The target was a bacterial DUF3224 domain-containing protein; the sequence below may be a single domain of it. The binder was a nanobody (VHH) of 119 residues. Both chains are numbered sequentially from the first residue shown.

Target sequence: MFANGTFKVDLTPQQDAACPAGRMLINKIYLGDIQGQGSGQMISKRLDNGVAVYYAIEEFLGSVKGKNGGFTLVHQGYMSKDSQSLEISILEGSGNGELQAISGTMRIIQDANGHSYELSFKL

Starting binder sequence: QVQLVESGGGLVQAGGSLRLSCAASGSDISYDTMGWYRQAPGKQRELVATIDSGGKTTYADSVKGRFTISRDNAKNTVYLQMNSLKPEDTAVYYCRHIEKFFPYSIDYWGQGTQVTVSS

Co-folded model of the target and the binder:
């Protein structure tokens, strides 16, 4: 099954003297087939040559196609001069409420109109 | 935390000049496009000028030839030189920073600085 829509995102940098990697708090508002809020953290590293990586854990609460509940998303993003990859998966077993059995993956598209998503999921 | 602080606004007579500054903190602007926007009372916020990381500029037709955007990456600062000012240039001027943080793009805006051009 697929769920499509858009989201607004806010990233809040954190000062972290104990760790050289960047850290940000994530706040997302999902609209469309998914409705609700995502709250999470990301850690990242960017090199001068354009190579970058990030990892995140995001907690969702809301609804997917009218079914209420929550789940955890796990992100891994990689960028280089020649390629980009982004893997976002539902942590299996993290679902609750009407989404207890949820599994799947998410794609993100960023363009001039903002951020959009496609969740490929099973219940 | 990323902050943009504008300065250099004020009251000036028509034909005069002002130089606006936008000092950024919490991020390095060297890799990003910076811009100036303005909003007059009762009007929508409009683009004035942009400058990309390579120094390429764009201008609104209404300011072309009179305004110059520039950047000083060592000072993490963007400037708007405004010459031959007209009463219709009266507005609050805002600095904009678009930070690309794959897979995200985040807009930052300053608080604005008032420019008032008297006839």
């Amino acid at each position: 099954m697929f769920a499509n829509g858009t989201f607004k995102v806010d990233l809040t940098p954190q000062q972290d003297a104990a760790c050289p990697a960047g850290r940000m708090l994530i706040n997302k508002i999902y609209l469309g087939d998914i409705q609700g809020q995502g709250s999470g953290q990301m850690i990242s590293k960017r090199l001068d040559n354009g190579v970058a990586v990030y990892y995140a854990i995001e907690e969702f609460l809301g609804s997917v196609k009218g079914k209420n509940g929550g789940f955890t998303l796990v992100h891994q993003g990689y960028m280089s001069k020649d390629s980009q990859s982004l893997e976002i998966s539902i942590l299996e077993g993290s679902g609750n409420g009407e989404l207890q059995a949820i599994s799947g993956t998410m794609r993100i598209i960023q363009d001039a109109n903002g951020h959009s998503y496609e969740l490929s999921f099973k219940l | 935390q990323v902050q943009l602080v504008e300065s250099g606004g004020g009251l000036v007579q028509a034909g005069g000049s002002l130089r606006l500054s936008c000092a950024a903190s919490g991020s390095d602007i060297s890799y990003d496009t910076m811009g100036w926007y303005r909003q007059a009372p009762g009007k929508q916020r409009e683009l004035v000028a942009t400058i990309d990381s390579g120094g390429k500029t764009t201008y609104a037709d209404s300011v072309k030839g009179r305004f110059t955007i520039s950047r000083d990456n060592a000072k993490n600062t963007v400037y708007l030189q405004m010459n031959s000012l007209k009463p219709e240039d009266t507005a609050v001027y805002y600095c904009r920073h678009i930070e690309k943080f794959f897979p995200y793009s985040i807009d930052y805006w300053g608080q604005g600085t008032q420019v008032t051009v008297s006839s």

The target site considered here lay mostly on β-strands, with a loop portion around Gln14, Gln15, Pro20, Ala21 and Gly22. The strands offered a largely nonpolar surface (Phe7, Val9, Leu11, Met24, Met42, Val53, Leu86, Ile108) interrupted by polar and charged groups, among them Lys28, Arg46, Gln84 and Gln110. Both the complexes and the binding outcomes described here were computed from models of target and binder together; none was measured.

Each mutant was built on the best binder so far, called the reference. The starting binder was the first reference. Its modelled placement on the target was too uncertain to assign contacts.

### Mutant 1: Lys100 to Gln, Tyr104 to Thr, Ile106 to Tyr

All three substitutions fell in the binder's CDR3 loop. Because the reference had no reliable placement, the contacts of the old residues were unknown. The effect of the three substitutions on predicted binding, judged against the reference, was a reduction, and the starting binder was retained. The mutant had no reliable placement either, so the contacts offered no explanation. The set removed a positive charge at 100 and an aromatic ring at 104, but the separate contributions could not be resolved.

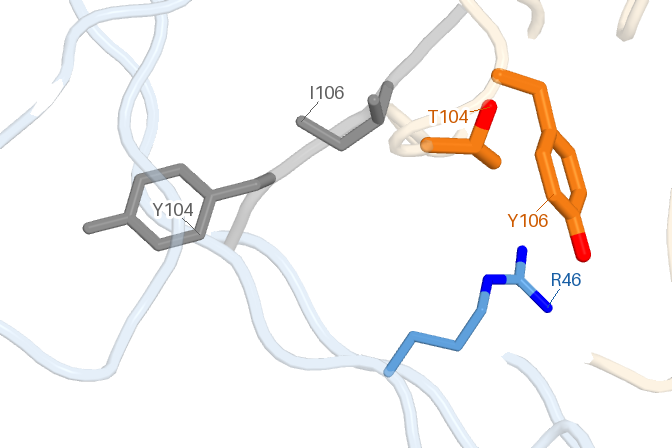
Close-up of Tyr104 to Thr and Ile106 to Tyr near target Arg46, with the old binder laid onto the new pose; old side chains are gray, new ones orange and target residues blue. In every panel, a dashed line is a polar contact in that particular model; a bond that most other predictions lack is treated as absent in the text.

### Mutant 2: Phe101 to Leu

Residue 101 also lay in CDR3, and the contacts of the old phenylalanine were likewise unknown. Tagged Phe101 to Leu, the binder was predicted to bind the target more readily, and this mutant became the reference. Its leucine packed against target Ser44 and Tyr54. Leucine is nonpolar but smaller than phenylalanine, which may have suited this patch, although without the earlier contacts this remained a tentative reading.

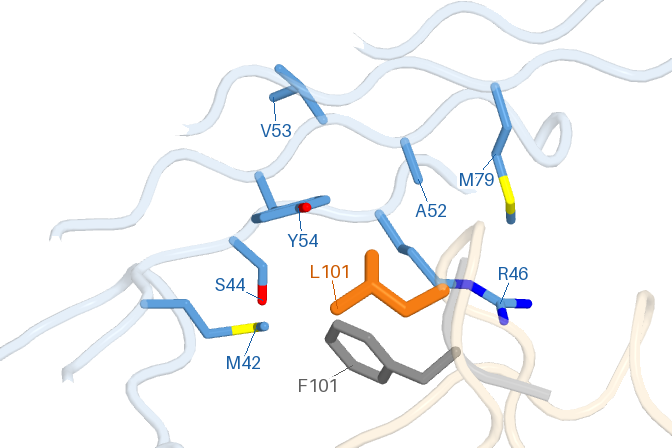
Close-up of Phe101 to Leu with target residues Met42, Ser44, Arg46, Ala52, Val53, Tyr54 and Met79.

### Mutant 3: Lys100 to Arg

In the reference, the backbone of binder Lys100 hydrogen-bonded to target Arg46. Under Lys100 to Arg, predicted binding was essentially unaffected, and the reference was kept. The pose shifted: Arg100 hydrogen-bonded to target Gln110, Leu101 reached Leu11 and Met24, and Phe102 reached Tyr54, while binder Tyr31 lost its packing on Asn49 and Gly50. The substitution preserved the positive charge, which may be why so little changed overall.

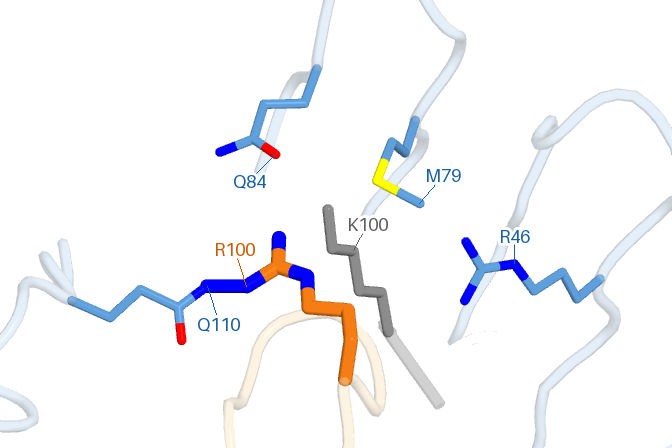
Close-up of Lys100 to Arg with target residues Arg46, Met79, Gln84 and Gln110.

### Mutant 4: Phe102 to Ile

Binder Phe102, in CDR3, packed on target Met79 and Gln84. If one had to sum up Phe102 to Ile in a phrase, the prediction would be much worse; the reference stood. No reliable contacts could be assigned to Ile102. Isoleucine is nonpolar but lacks an aromatic ring, so nonpolar character alone was probably not enough here.

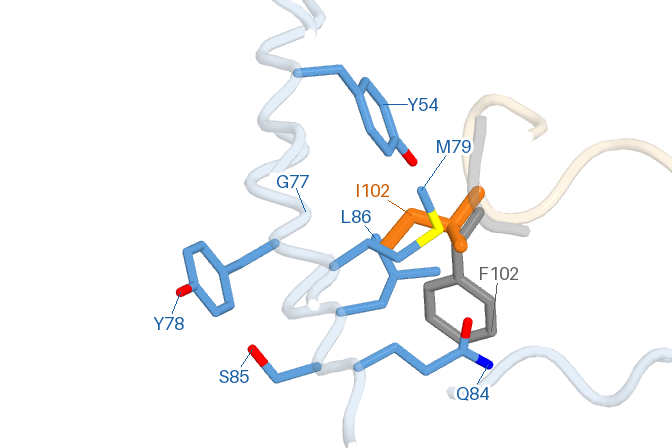
Close-up of Phe102 to Ile with target residues Tyr54, Gly77, Tyr78, Met79, Gln84, Ser85 and Leu86.

### Mutant 5: Ile106 to Leu

Binder Ile106, in CDR3, packed on target Met24. The annotation for Ile106 to Leu was predicted affinity-neutral, and the reference was unchanged. Leu106 packed on target Leu11 instead, in a shifted pose where Leu101 met Leu11 and Met24 and Phe102 met Tyr54, at the cost of Tyr31's packing on Asn49 and Gly50. The two side chains are similar in size and equally nonpolar, which probably accounts for the even result.

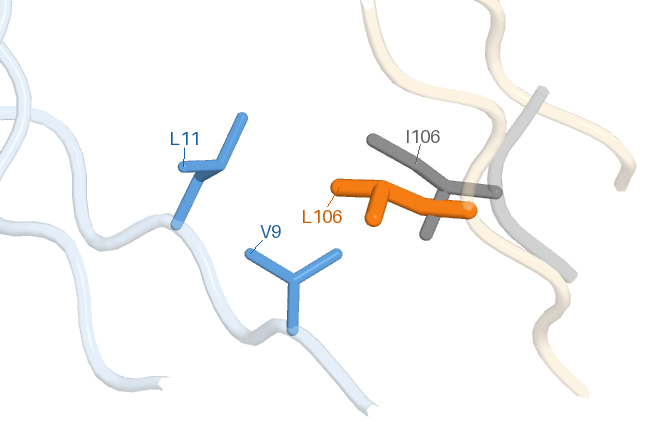
Close-up of Ile106 to Leu with target residues Val9 and Leu11, the old binder laid onto the new pose.

### Mutant 6: Phe102 to Asn

This substitution returned to binder Phe102 and its packing on target Met79 and Gln84. With Phe102 to Asn, the overall complex was modelled as more loosely bound, and the reference remained in place. Asn102 had no contacts that could be assigned with confidence. Asparagine is small and polar, and so was likely a poor substitute for a large aromatic side chain beside Met79.

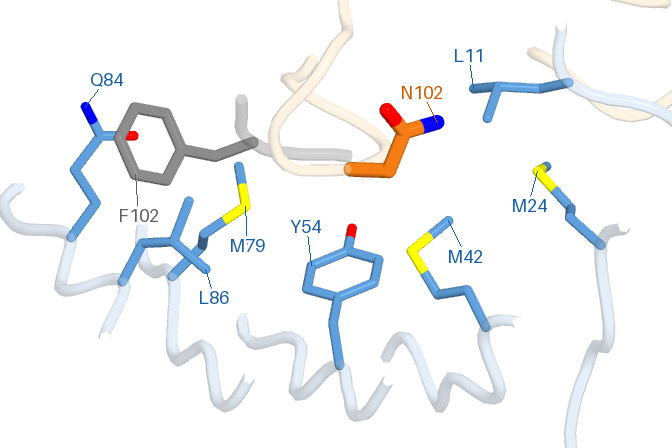
Close-up of Phe102 to Asn with target residues Leu11, Met24, Met42, Tyr54, Met79, Gln84 and Leu86.

### Mutant 7: Asp32 to Tyr

Binder Asp32, in CDR1, formed a salt bridge with target Arg46. The effect of Asp32 to Tyr on predicted binding, judged against the reference, was a reduction, and the substitution was not carried forward. The mutant's placement was uncertain. Tyrosine carries no negative charge to pair with Arg46, and loss of the salt bridge was the likeliest cause.

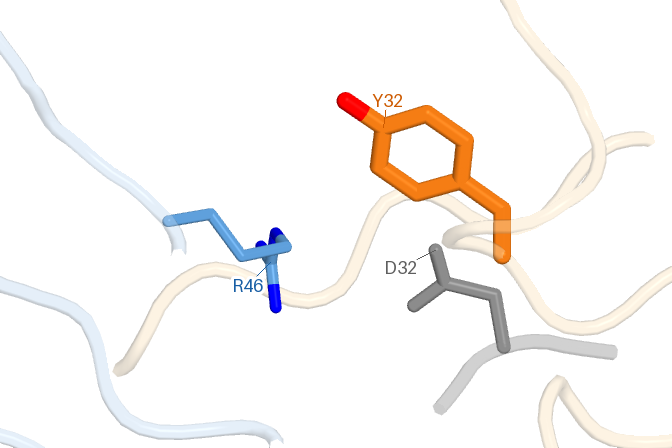
Close-up of Asp32 to Tyr with target Arg46.

### Mutant 8: Phe102 to Tyr, Tyr104 to Leu, Tyr108 to Leu

These were three CDR3 positions. Phe102 packed on target Met79 and Gln84, and Tyr108 on Pro13. Tyr104 packed on Phe7, Val9, Leu11, Lys28, Met42 and Tyr54, and also hydrogen-bonded to Lys28. Tagged with all three substitutions, the binder was predicted to bind the target far less readily, and the reference was kept. None of the new side chains had a reliable placement. Leucine at 104 cannot hydrogen-bond to Lys28 through its side chain, which may have contributed, but the three changes were not separated.

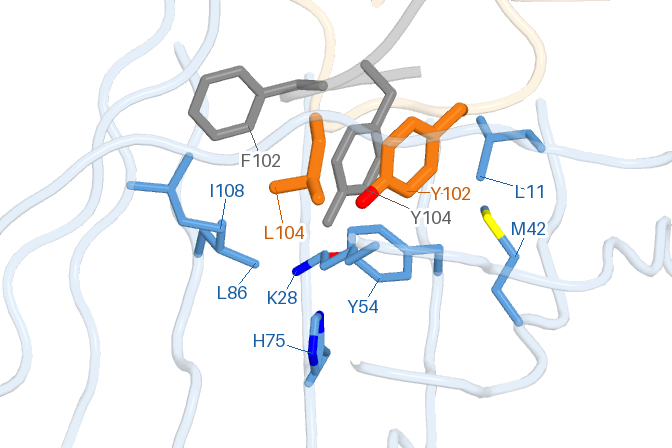
Close-up of Tyr104 to Leu and Phe102 to Tyr with target residues Leu11, Lys28, Met42, Tyr54, His75, Leu86 and Ile108.

### Mutant 9: Asp28 to Thr, Tyr31 to Phe, Glu99 to Ile

Two substitutions fell in CDR1 and one in CDR3. Binder Asp28 sat near target Asp48, a residue of the same charge. Tyr31 hydrogen-bonded to the backbone of Asp48 and packed on Asp48, Asn49 and Gly50, and Glu99 packed on Arg46. Under these substitutions, predicted binding to the target was far better, and all three entered the reference. The pose shifted. Thr28 packed on Pro13, Gln14 and Gln15 and paired backbone to backbone with Pro13; Phe31 packed on Gly22; Ile99 packed on Leu11, Pro13 and Met24. Removing two acidic side chains, one of them near Asp48, and placing a nonpolar one against nonpolar residues plausibly helped, though no single substitution could be credited.

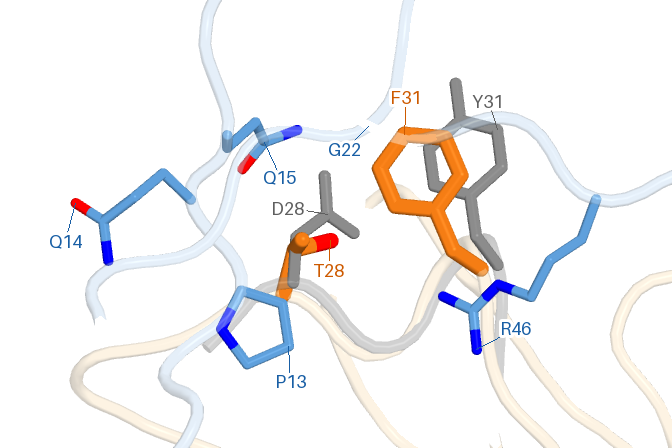
Close-up of Tyr31 to Phe and Asp28 to Thr with target residues Pro13, Gln14, Gln15, Gly22 and Arg46, the old binder laid onto the new pose.

### Mutant 10: Tyr104 to Arg

In the new reference, binder Tyr104 kept its earlier packing and hydrogen bond to target Lys28, and also packed on Ile108. If one had to sum up Tyr104 to Arg in a phrase, the prediction would be much worse; the reference stood. Arg104 had no reliable contacts. It would have brought a positive charge to a nonpolar patch that already held Lys28, a likely source of the loss.

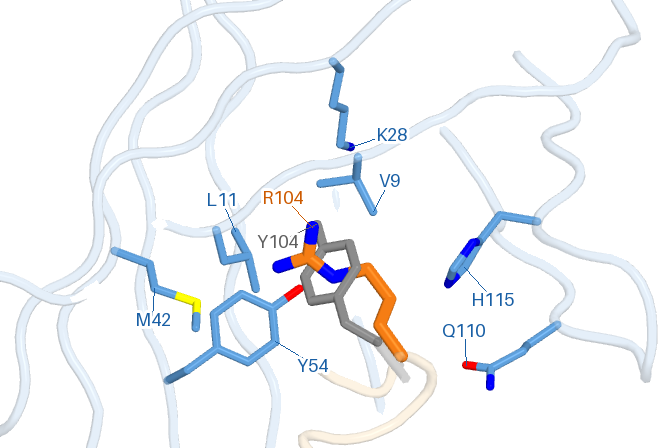
Close-up of Tyr104 to Arg with target residues Val9, Leu11, Lys28, Met42, Tyr54, Gln110 and His115.

### Mutant 11: Phe102 to Trp, Tyr104 to Trp, Ile106 to Thr

Binder Phe102 packed on target Met79, Gln84 and Leu86, Tyr104 made the contacts described above, and Ile106 packed on Val9 and Leu11. The annotation for this set was predicted strongly affinity-reducing, and the reference was unchanged. Trp102 kept its neighbours and added a hydrogen bond to Gln84. Trp104 kept much of its packing but exchanged the hydrogen bond to Lys28 for one to Tyr54 and left Met42. Thr106 retained only Leu11. The pose also shifted, and Thr28 lost its backbone pairing with Pro13. So many contacts survived that they did not fully explain the size of the drop.

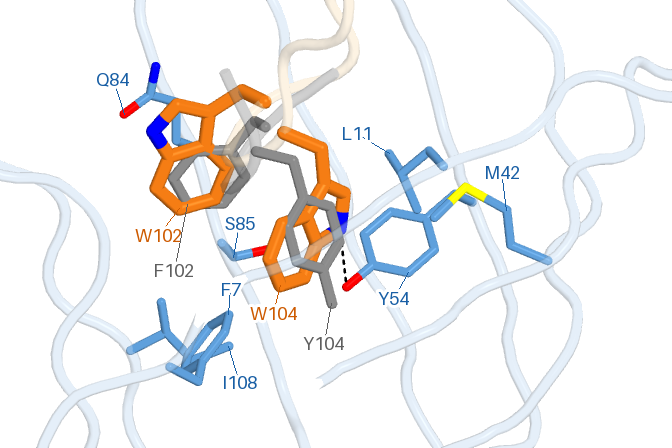
Close-up of Tyr104 to Trp and Phe102 to Trp with target residues Phe7, Leu11, Met42, Tyr54, Gln84, Ser85 and Ile108.

### Mutant 12: Ile106 to Val

Binder Ile106 packed on target Val9 and Leu11. With Ile106 to Val, the overall complex was modelled as more tightly bound, and Val106 was carried forward. It packed on Leu11 alone, so the contacts did not explain the gain. Valine is slightly smaller and still nonpolar, which may have eased the fit.

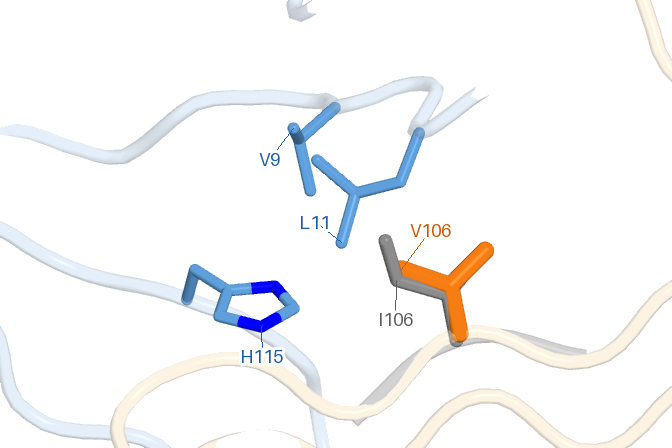
Close-up of Ile106 to Val with target residues Val9, Leu11 and His115.

### Mutant 13: Ser27 to Ala

Binder Ser27, in CDR1, packed on target Pro13. The effect of Ser27 to Ala on predicted binding, judged against the reference, was an improvement, and Ala27 joined the reference. Yet Ala27 made only marginal contact with Thr12 and Pro13, so added packing was not the reason. Loss of a polar hydroxyl beside proline may have helped.

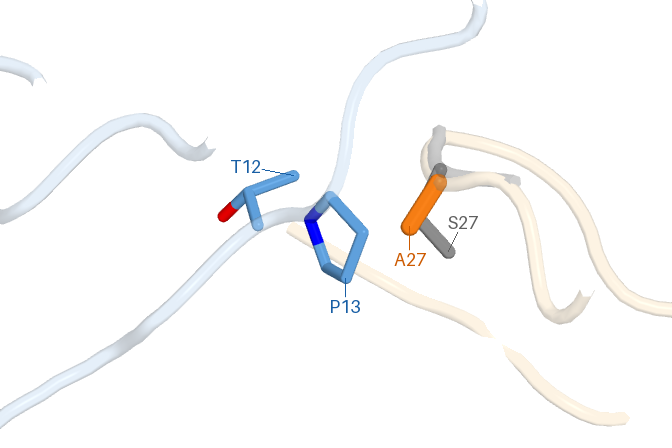
Close-up of Ser27 to Ala with target residues Thr12 and Pro13.

### Mutant 14: Phe102 to Gln

Binder Phe102 packed on target Met79, Gln84 and Leu86. Tagged Phe102 to Gln, the binder was predicted to bind the target less readily, and the reference was retained. Gln102 still packed on Met79 and Gln84 and gained a hydrogen bond to Gln84, but contact with Leu86 was lost, as was Leu101's with Ser44. The new hydrogen bond apparently did not repay the loss of a nonpolar aromatic side chain.

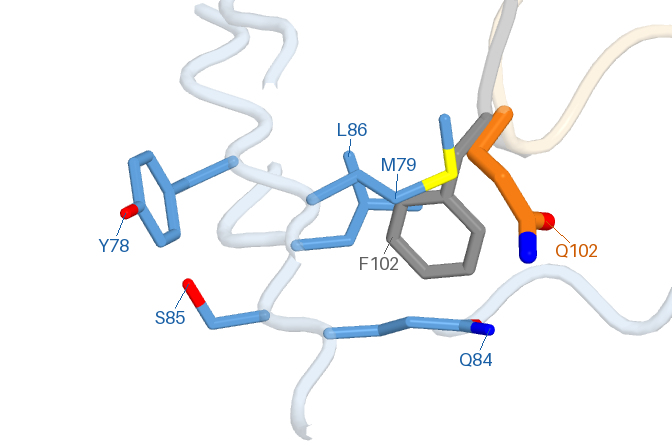
Close-up of Phe102 to Gln with target residues Tyr78, Met79, Gln84, Ser85 and Leu86.

### Mutant 15: Leu101 to Phe, Phe102 to Gln, Val106 to Phe

Binder Leu101 packed on target Met42, Ser44, Arg46 and Tyr54, Phe102 on Met79, Gln84 and Leu86, and Val106 on Val9 and Leu11. Under these substitutions, predicted binding was far worse, and none was adopted. No contacts of the new residues could be placed reliably. Phe102 to Gln had been unfavorable alone; the bulkier rings at 101 and 106 may have added to the loss, but their shares were not isolated.

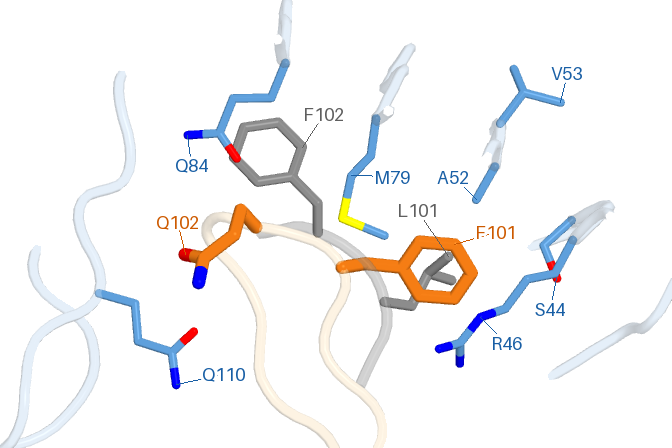
Close-up of Leu101 to Phe and Phe102 to Gln with target residues Ser44, Arg46, Ala52, Val53, Met79, Gln84 and Gln110.

### Mutant 16: Ala27 to Met, Leu101 to Ser, Ser105 to Leu

Binder Ala27 lay at the margin of target Thr12 and Pro13, and Leu101 packed as in the previous reference. Ser105 packed on Gln110, and its backbone hydrogen-bonded to His115. If one had to sum up this set in a phrase, the prediction would be much worse, and the reference stayed as it was. Met27 and Leu105 kept their predecessors' contacts, whereas Ser101 touched only Met24. Thr28 also lost its backbone pairing with Pro13. A small polar serine in place of leucine was a plausible contributor, though the substitutions were made together.

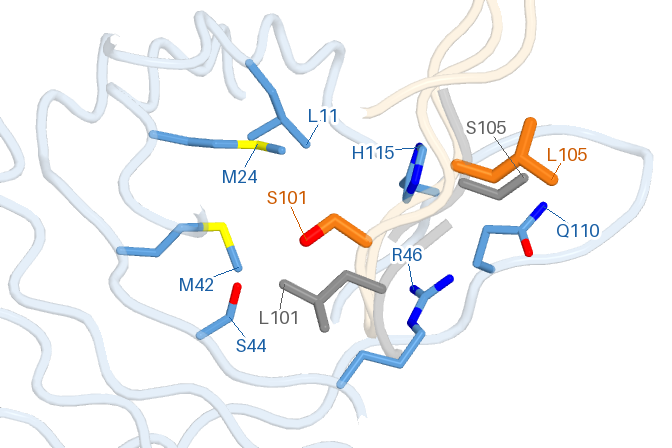
Close-up of Leu101 to Ser and Ser105 to Leu with target residues Leu11, Met24, Met42, Ser44, Arg46, Gln110 and His115.

### Final binder and what the target favors

The best binder overall was the reference established with Ser27 to Ala. It carried Ala27, Thr28, Phe31, Ile99, Leu101 and Val106, and was predicted to bind far better than the starting binder.

Final binder sequence: QVQLVESGGGLVQAGGSLRLSCAASGATISFDTMGWYRQAPGKQRELVATIDSGGKTTYADSVKGRFTISRDNAKNTVYLQMNSLKPEDTAVYYCRHIIKLFPYSVDYWGQGTQVTVSS

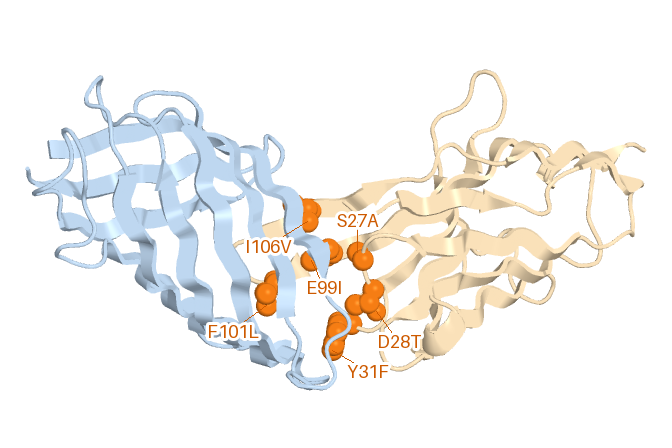
The whole final complex, with the target in pale blue, the binder in pale orange and the side chains that differ from the starting binder as orange spheres.

The predictions favor a CDR3 that lays nonpolar and aromatic side chains across the target's strands, supported by CDR1. Position 102 calls for phenylalanine: isoleucine, asparagine and glutamine each lowered predicted binding alone, while tyrosine and tryptophan were tried only in losing combinations. Position 104 favors tyrosine, which combines broad packing with a hydrogen bond to Lys28; arginine there was strongly unfavorable, and threonine, leucine and tryptophan appeared only in losing sets. Leucine suits position 101, and a compact aliphatic residue, valine best of those tested, suits 106. At position 32, aspartate should be kept for its salt bridge with Arg46. At position 100, lysine and arginine were interchangeable.

Alanine at 27 was favored by itself. Threonine at 28, phenylalanine at 31 and isoleucine at 99 were favored as a group, so their individual value remains open, as does that of Ser105 and Tyr108. The main things to avoid are polar replacements at 102, added positive charge near Lys28 and loss of the negative charge facing Arg46.